The target is an HTH rpiR-type domain-containing protein from Thomasclavelia.

Target sequence: MSFLVGKYKDKVFKKSDSYLFIKYCEVEDNGVMKIKLHQLINHAQTETVHYLLAKYLLANINDINHLSINKVVEDTLISKTSVLKFCNYFGYDSWKQFCNNLQAEYLMEQQRLASLKMNAKLMFIKDSLKDYLKLKDEFFYEVEKTITYSKIKKFARELYKADKVFIIGEICEISLFYELQDILSYNQKKVILPRYLNKKDFDSQINNIDQETLIIVCDGLHCYQDFIYYSSINSGYDHSSLFRNNKKIFIGQKSNIQSDDLITFELPFSFNEYFIRLAITDFIYKTITYYLYRYCDDNK

Starting minibinder, 75 residues: SSFSKEDIELAVELQYLARRFKIESLVKGKGIVPSAYFDEDDRLIMDINRGDSTERLEFKDFKEAIRKVRELAAE

Every structure and binding outcome here is a computed prediction, and none has been measured.

## Mutant 1: positions 12 and 24

V12→R + E24→V is predicted to leave binding about where it is in the starting design, our first parent. The binder's first helix gains a positive charge and loses a negative one. Neither version settles convincingly on the target, so there are no dependable contacts to compare, and the parent stays.

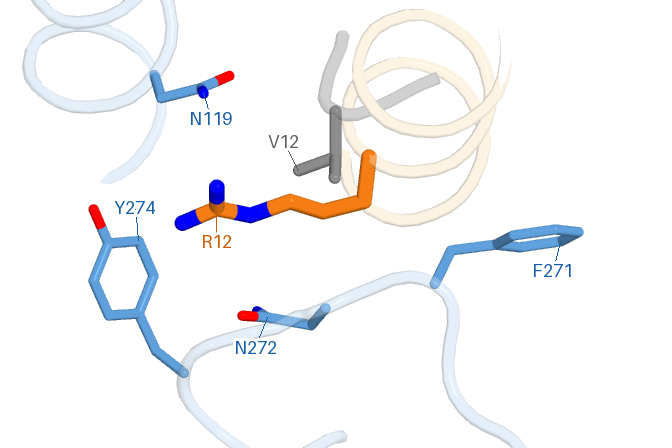
V12→R near target N119, F271, N272 and Y274, with the old side chain in gray, the new one in orange and target residues in blue. The close-ups each come from a single predicted structure, whose polar contacts are dashed; the text follows the consensus of the predictions, so the two can differ.

## Mutant 2: positions 12 and 17

With V12→K + L17→N, predicted binding is essentially unchanged. This mutant does find a defined position, with K12 against target F271 and N17 making no lasting contact. Lysine's long carbon chain can lie along an aromatic ring, but the pair brings no net gain and is dropped.

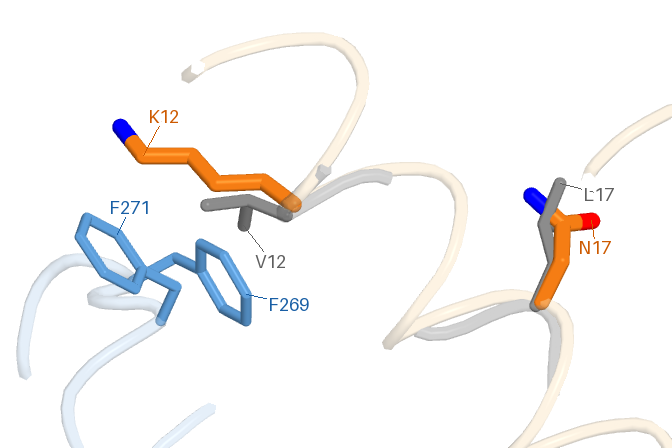
V12→K + L17→N near target F269 and F271, with the old binder overlaid on the new pose.

## Mutant 3: positions 3, 26 and 34

F3→Y + L26→H + P34→N is predicted to diminish binding. The changes put more polar side chains in the binder's opening loop, first helix and first strand, respectively. Neither mutant nor parent can be placed reliably on the target, so contacts cannot explain the loss.

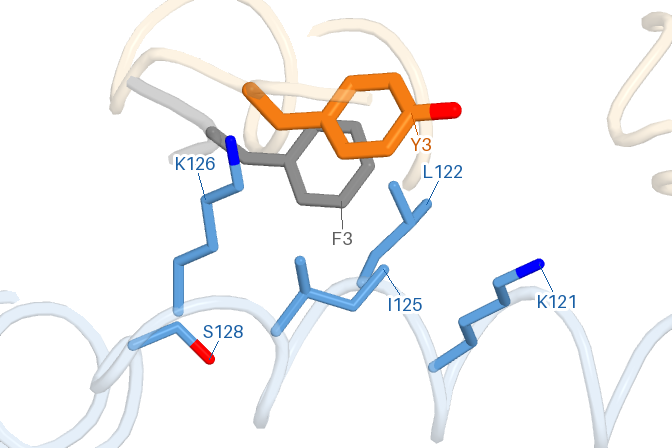
F3→Y beside target K121, L122, I125, K126 and S128.

## Mutant 4: positions 13, 19 and 38

For E13→F + R19→Y + F38→Y, the prediction is diminished binding. Two charged residues in the first helix become aromatic, and a ring in the first strand gains a hydroxyl. Aromatic rings often anchor interfaces, but here the binder's placement remains uncertain, as does the cause of the decline.

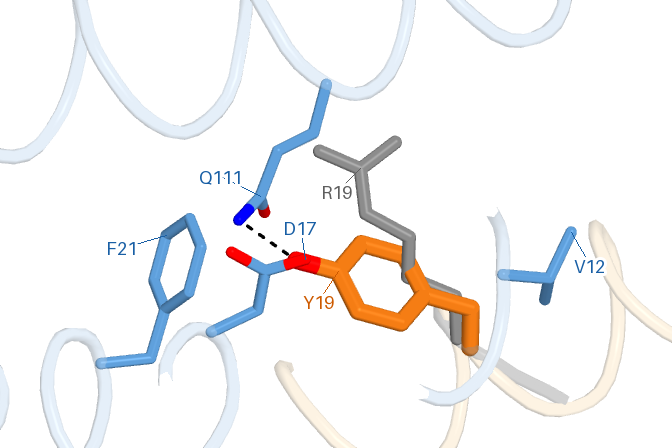
R19→Y with target V12, D17, F21 and Q111, the old binder overlaid on the new pose.

## Mutant 5: positions 11 and 20

A11→M + R20→W makes no appreciable difference to predicted binding. Both changes add hydrophobic bulk to the first helix, yet the binder still has no clear seat on the target. The starting design remains the parent.

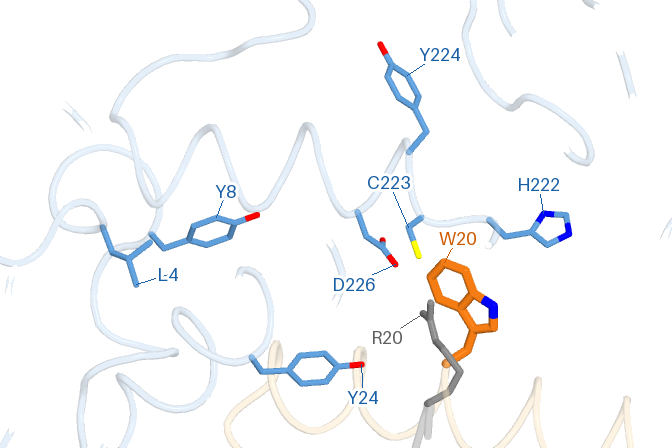
R20→W near target residues including Y8, Y24, H222 and Y224.

## Mutant 6: positions 15 and 37

Together, Q15→S + Y37→L are predicted to diminish binding. One shortens a polar side chain in the first helix, and the other removes a ring from the first strand. With no trustworthy geometry before or after, the loss cannot be traced to a contact, and both changes are discarded.

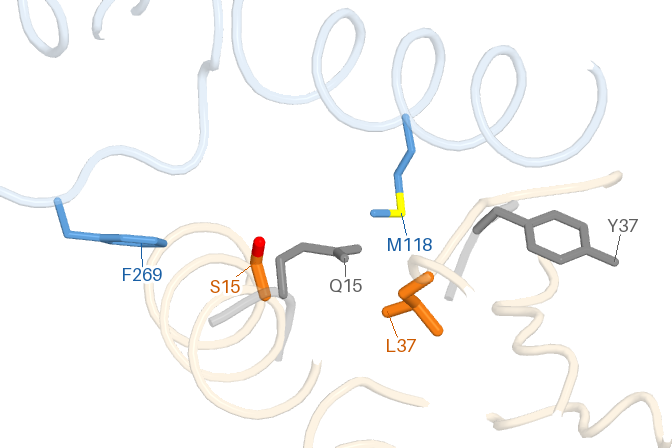
Q15→S + Y37→L with target M118 and F269, the old binder overlaid on the new pose.

## Mutant 7: positions 22 and 36

K22→S + A36→N is predicted to boost binding greatly. Unlike its parent, this binder takes up a well-defined position. S22, in the first helix, rests against target M108 and hydrogen bonds to target Q111. N36, in the first strand, only grazes target A114, S115 and M118.

A plausible reading is that a small hydroxyl side chain lets the binder approach this target helix where a long, charged lysine would not. The changes arrive together, though, so serine cannot take sole credit. Both carry forward into the new parent.

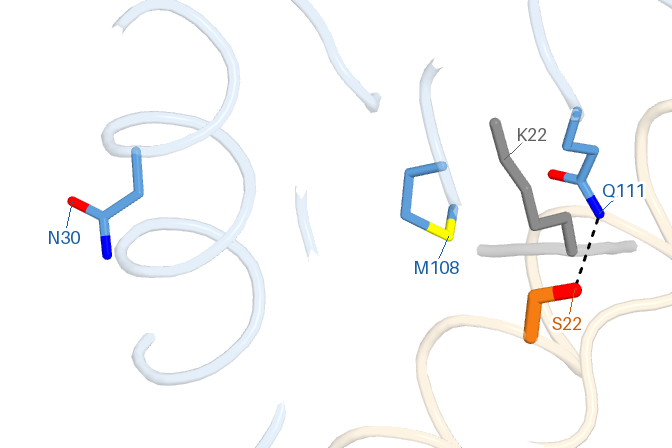
K22→S beside target N30, M108 and Q111.

## Mutant 8: positions 11, 20 and 40

A11→Y + R20→L + E40→Q sharply diminishes predicted binding. In the first helix, A11 only brushes target M118 and L122, whereas Y11 presses against them and hydrogen bonds to target N119 and the backbone of S115. L20 reaches target F13 and F21, where R20 has no regular partner. Loop position 40 loses its faint touch on target K121.

The binder also shifts. Its L26 gains target A104, but its Q15 loses both the contact with target M118 and a hydrogen bond to N119. The tyrosine may be displacing Q15, a reminder that new contacts can cost existing ones. The parent stays.

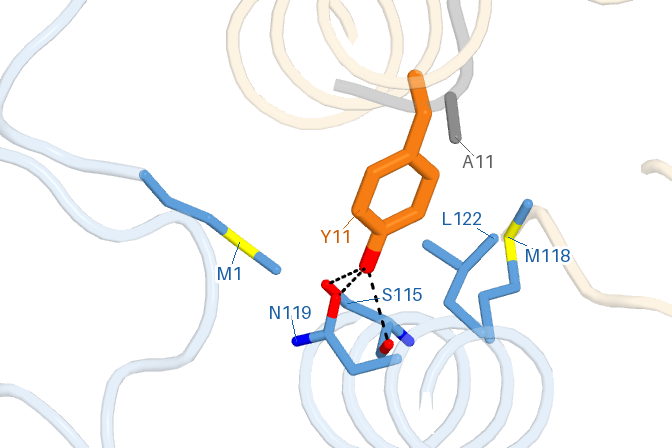
A11→Y among target S115, M118, N119 and L122.

## Mutant 9: positions 3, 16 and 37

F3→Q + Y16→F + Y37→W is predicted to diminish binding by a wide margin. The binder moves, F16 finds target H222 and F269 where Y16 has no stable contact, and W37 adds target M118 to the existing contact with A114.

Loop residue Q3 still lies against target L122 and I125, but a polar amide probably suits those greasy side chains less well than phenylalanine does. The contacts alone do not account for so large a loss, and none of the changes is kept.

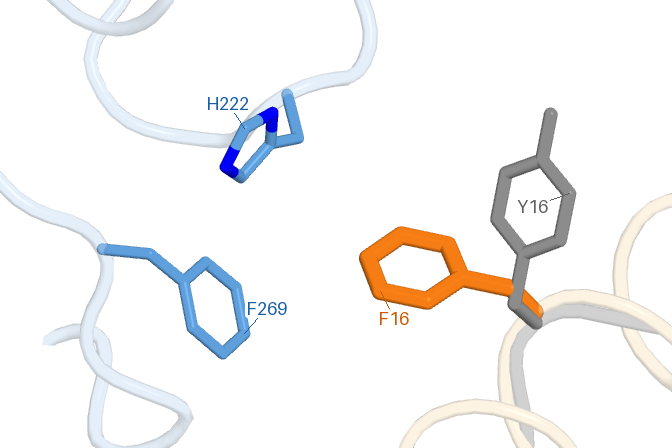
Y16→F with target H222 and F269, the old binder overlaid on the new pose.

## Mutant 10: positions 8 and 35

I8→L + S35→K brings a predicted boost in binding. In the first helix, I8 touches target F271, while L8 sits among target L122, S128, D131, Y132 and L135. Leucine branches farther from the backbone than isoleucine, which may fit this partly hydrophobic patch better. On the strand, the longer K35 turns serine's glancing contact with target Q110, Q111 and A114 into proper packing.

As the binder shifts, its F3 gains target K126 and its K5 gains target D131 and L135. Binder F3, Q15 and V33 let go of target I125, M118 and Q111, respectively. This mutant becomes the parent.

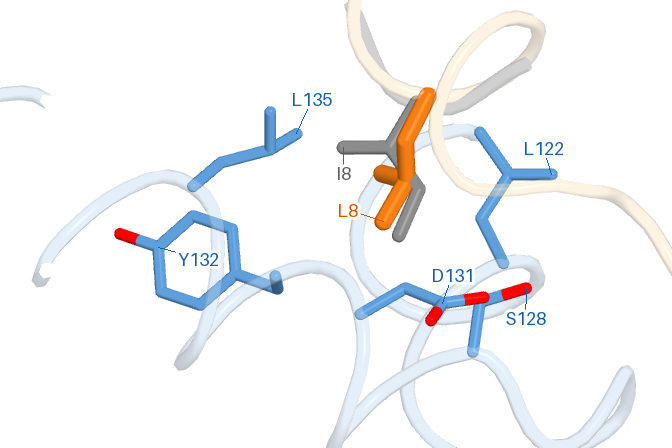
I8→L among target L122, S128, D131, Y132 and L135, with the old binder overlaid on the new pose.

## Mutant 11: positions 12, 19 and 26

V12→Y + R19→H + L26→M, all in the first helix, is predicted to boost binding. Y12 keeps valine's contacts with target F271 and N272 and extends to L135, a span that suits a broad ring. H19 gives up arginine's salt bridge with target E28, instead lying against target M108 and hydrogen bonding to Q111. Position 26 moves from target M108 to Y24, an aromatic partner of the kind methionine often favors.

In the adjusted pose, binder Y16 gains target F269, binder V33 regains target Q111, and binder L8 leaves target S128. Better packing along the helix may explain the gain, though no single change is isolated. All three join the parent.

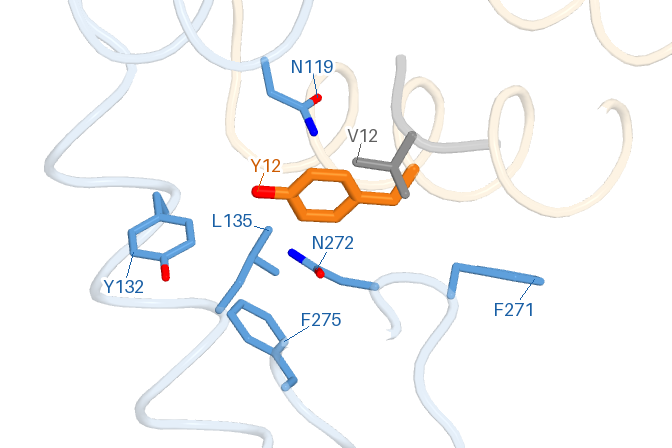
V12→Y near target Y132, L135, F271, N272 and F275.

## Mutant 12: positions 8, 26 and 33

With L8→W + M26→A + V33→E, predicted binding is greatly diminished. W8 occupies much the same patch as leucine, losing target L135 while adding N119, M123 and hydrogen bonding to S128. A26 no longer reaches target Y24. On the strand, E33 only skims target L107, M108 and Q111, where valine packs closely.

Binder D39 gains a backbone hydrogen bond to target K121, but binder A18 and H19 lose their bonds to target Q111, and binder Y16 leaves target F269. Lost hydrophobic packing and a charge beside a greasy surface are likely contributors. The parent stays.

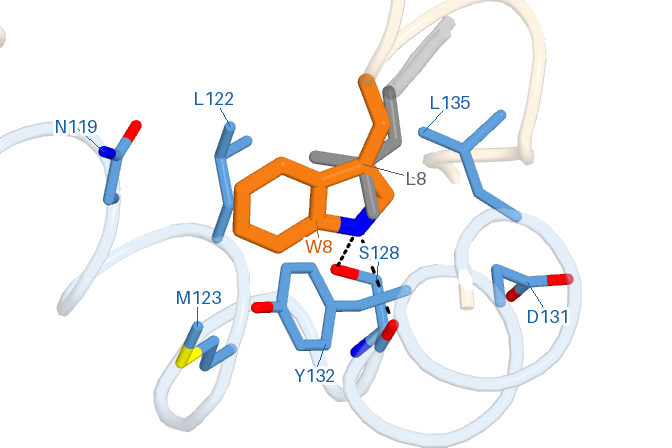
L8→W among target N119, L122, M123, S128, D131, Y132 and L135.

## Mutant 13: positions 3 and 39

F3→V + D39→R is predicted to diminish binding severely, and the binder no longer holds a definite position. In the parent, F3 lies against target L122 and K126, and strand residue D39 just reaches target K121. Valine may be too short to stand in for the ring, and arginine may be repelled by the target's lysines. The two effects cannot be separated, and neither change is kept.

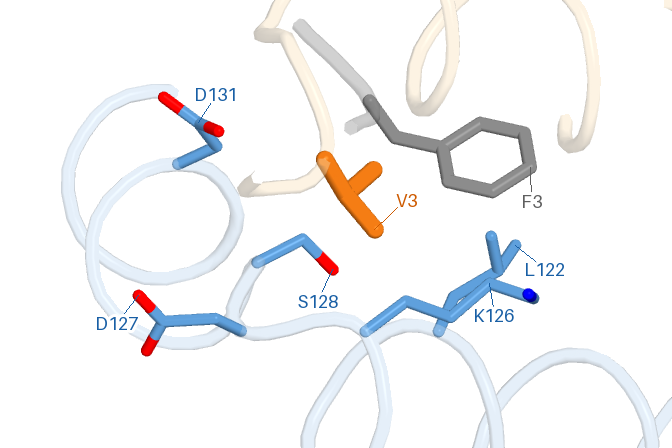
F3→V near target L122, K126, D127, S128 and D131, with the mutant overlaid on the parent's pose.

## Mutant 14: positions 20 and 36

For R20→S + N36→Y, the prediction is much diminished binding. The parent's R20 hydrogen bonds to the backbone of target L221, while the short S20 has no consistent partner. Y36 replaces asparagine's light touch with packing on target S115 and M118 and a hydrogen bond to S115.

The binder shifts, however, and its A18, M26 and K35 lose their respective contacts with target Q111, Y24 and Q110. The ring may act as a wedge under the strand, and losing the arginine tether may add to the damage. The parent stays.

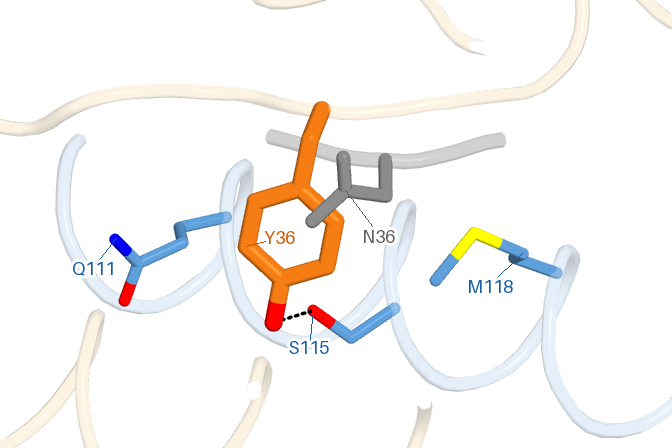
N36→Y beside target Q111, S115 and M118.

## Mutant 15: positions 5, 12 and 26

K5→E + Y12→R + M26→Q is predicted to diminish binding steeply. The parent's K5 lies along target D131, K134 and L135 and forms a salt bridge with E138. E5 gives all this up and touches target M1, plausibly because the acidic residues repel it. R12 keeps target F271 but trades L135 and N272 for target Y8 and F269. Q26 leaves target Y24 and only brushes A104 and M108.

The pose changes too, separating binder L8, E9 and E13 from target Y132, L135 and F271, respectively. These changes are dropped.

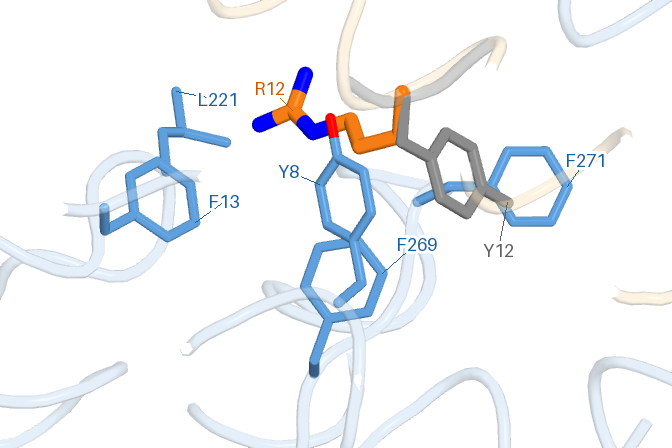
Y12→R with target Y8, F13, L221, F269 and F271, the old binder overlaid on the new pose.

## What this target wants

The best design overall is mutant 11, predicted to bind far better than the start. It carries I8→L + V12→Y + R19→H + K22→S + L26→M + S35→K + A36→N.

Final sequence: SSFSKEDLELAYELQYLAHRFSIESMVKGKGIVPKNYFDEDDRLIMDINRGDSTERLEFKDFKEAIRKVRELAAE

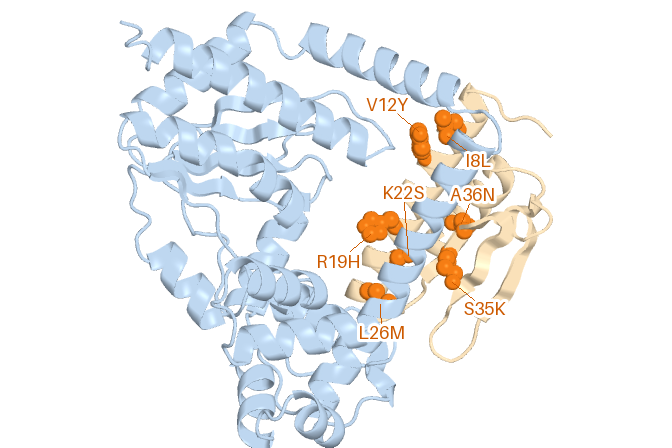
The whole final complex, with the target in pale blue, the binder in pale orange and side chains that differ from the start as orange spheres.

The predictions favor an interface carried by the binder's first helix and first strand, although each preference is inferred from changes made in groups. Near the N terminus, they favor a ring at position 3 for target L122 and K126, and a positive side chain at 5 for target E138. Leucine at 8 suits target L122, Y132 and L135, and tyrosine at 12 spans target L135 and F271.

Farther along, target Q111 is a hydrogen-bonding hub, served by the compact polar binder residues H19 and S22 and the backbones of A18 and P34. Around it, the predictions favor methionine at 26 against target Y24, a hydrophobic residue at 33 against target L107 and M108, and a long side chain at 35. Binder Q15 and R20 add hydrogen bonds to target N119 and the L221 backbone, while binder F38 and D42 meet target K121 and K126 with packing and complementary charge.

The predictions disfavor combinations that put bulky rings at 11 or 36, remove the ring at 3, shorten 20 or 26, or place a negative charge at 5 or 33. A larger side chain is expected to help when it extends the packing while leaving the rest of the interface largely in place.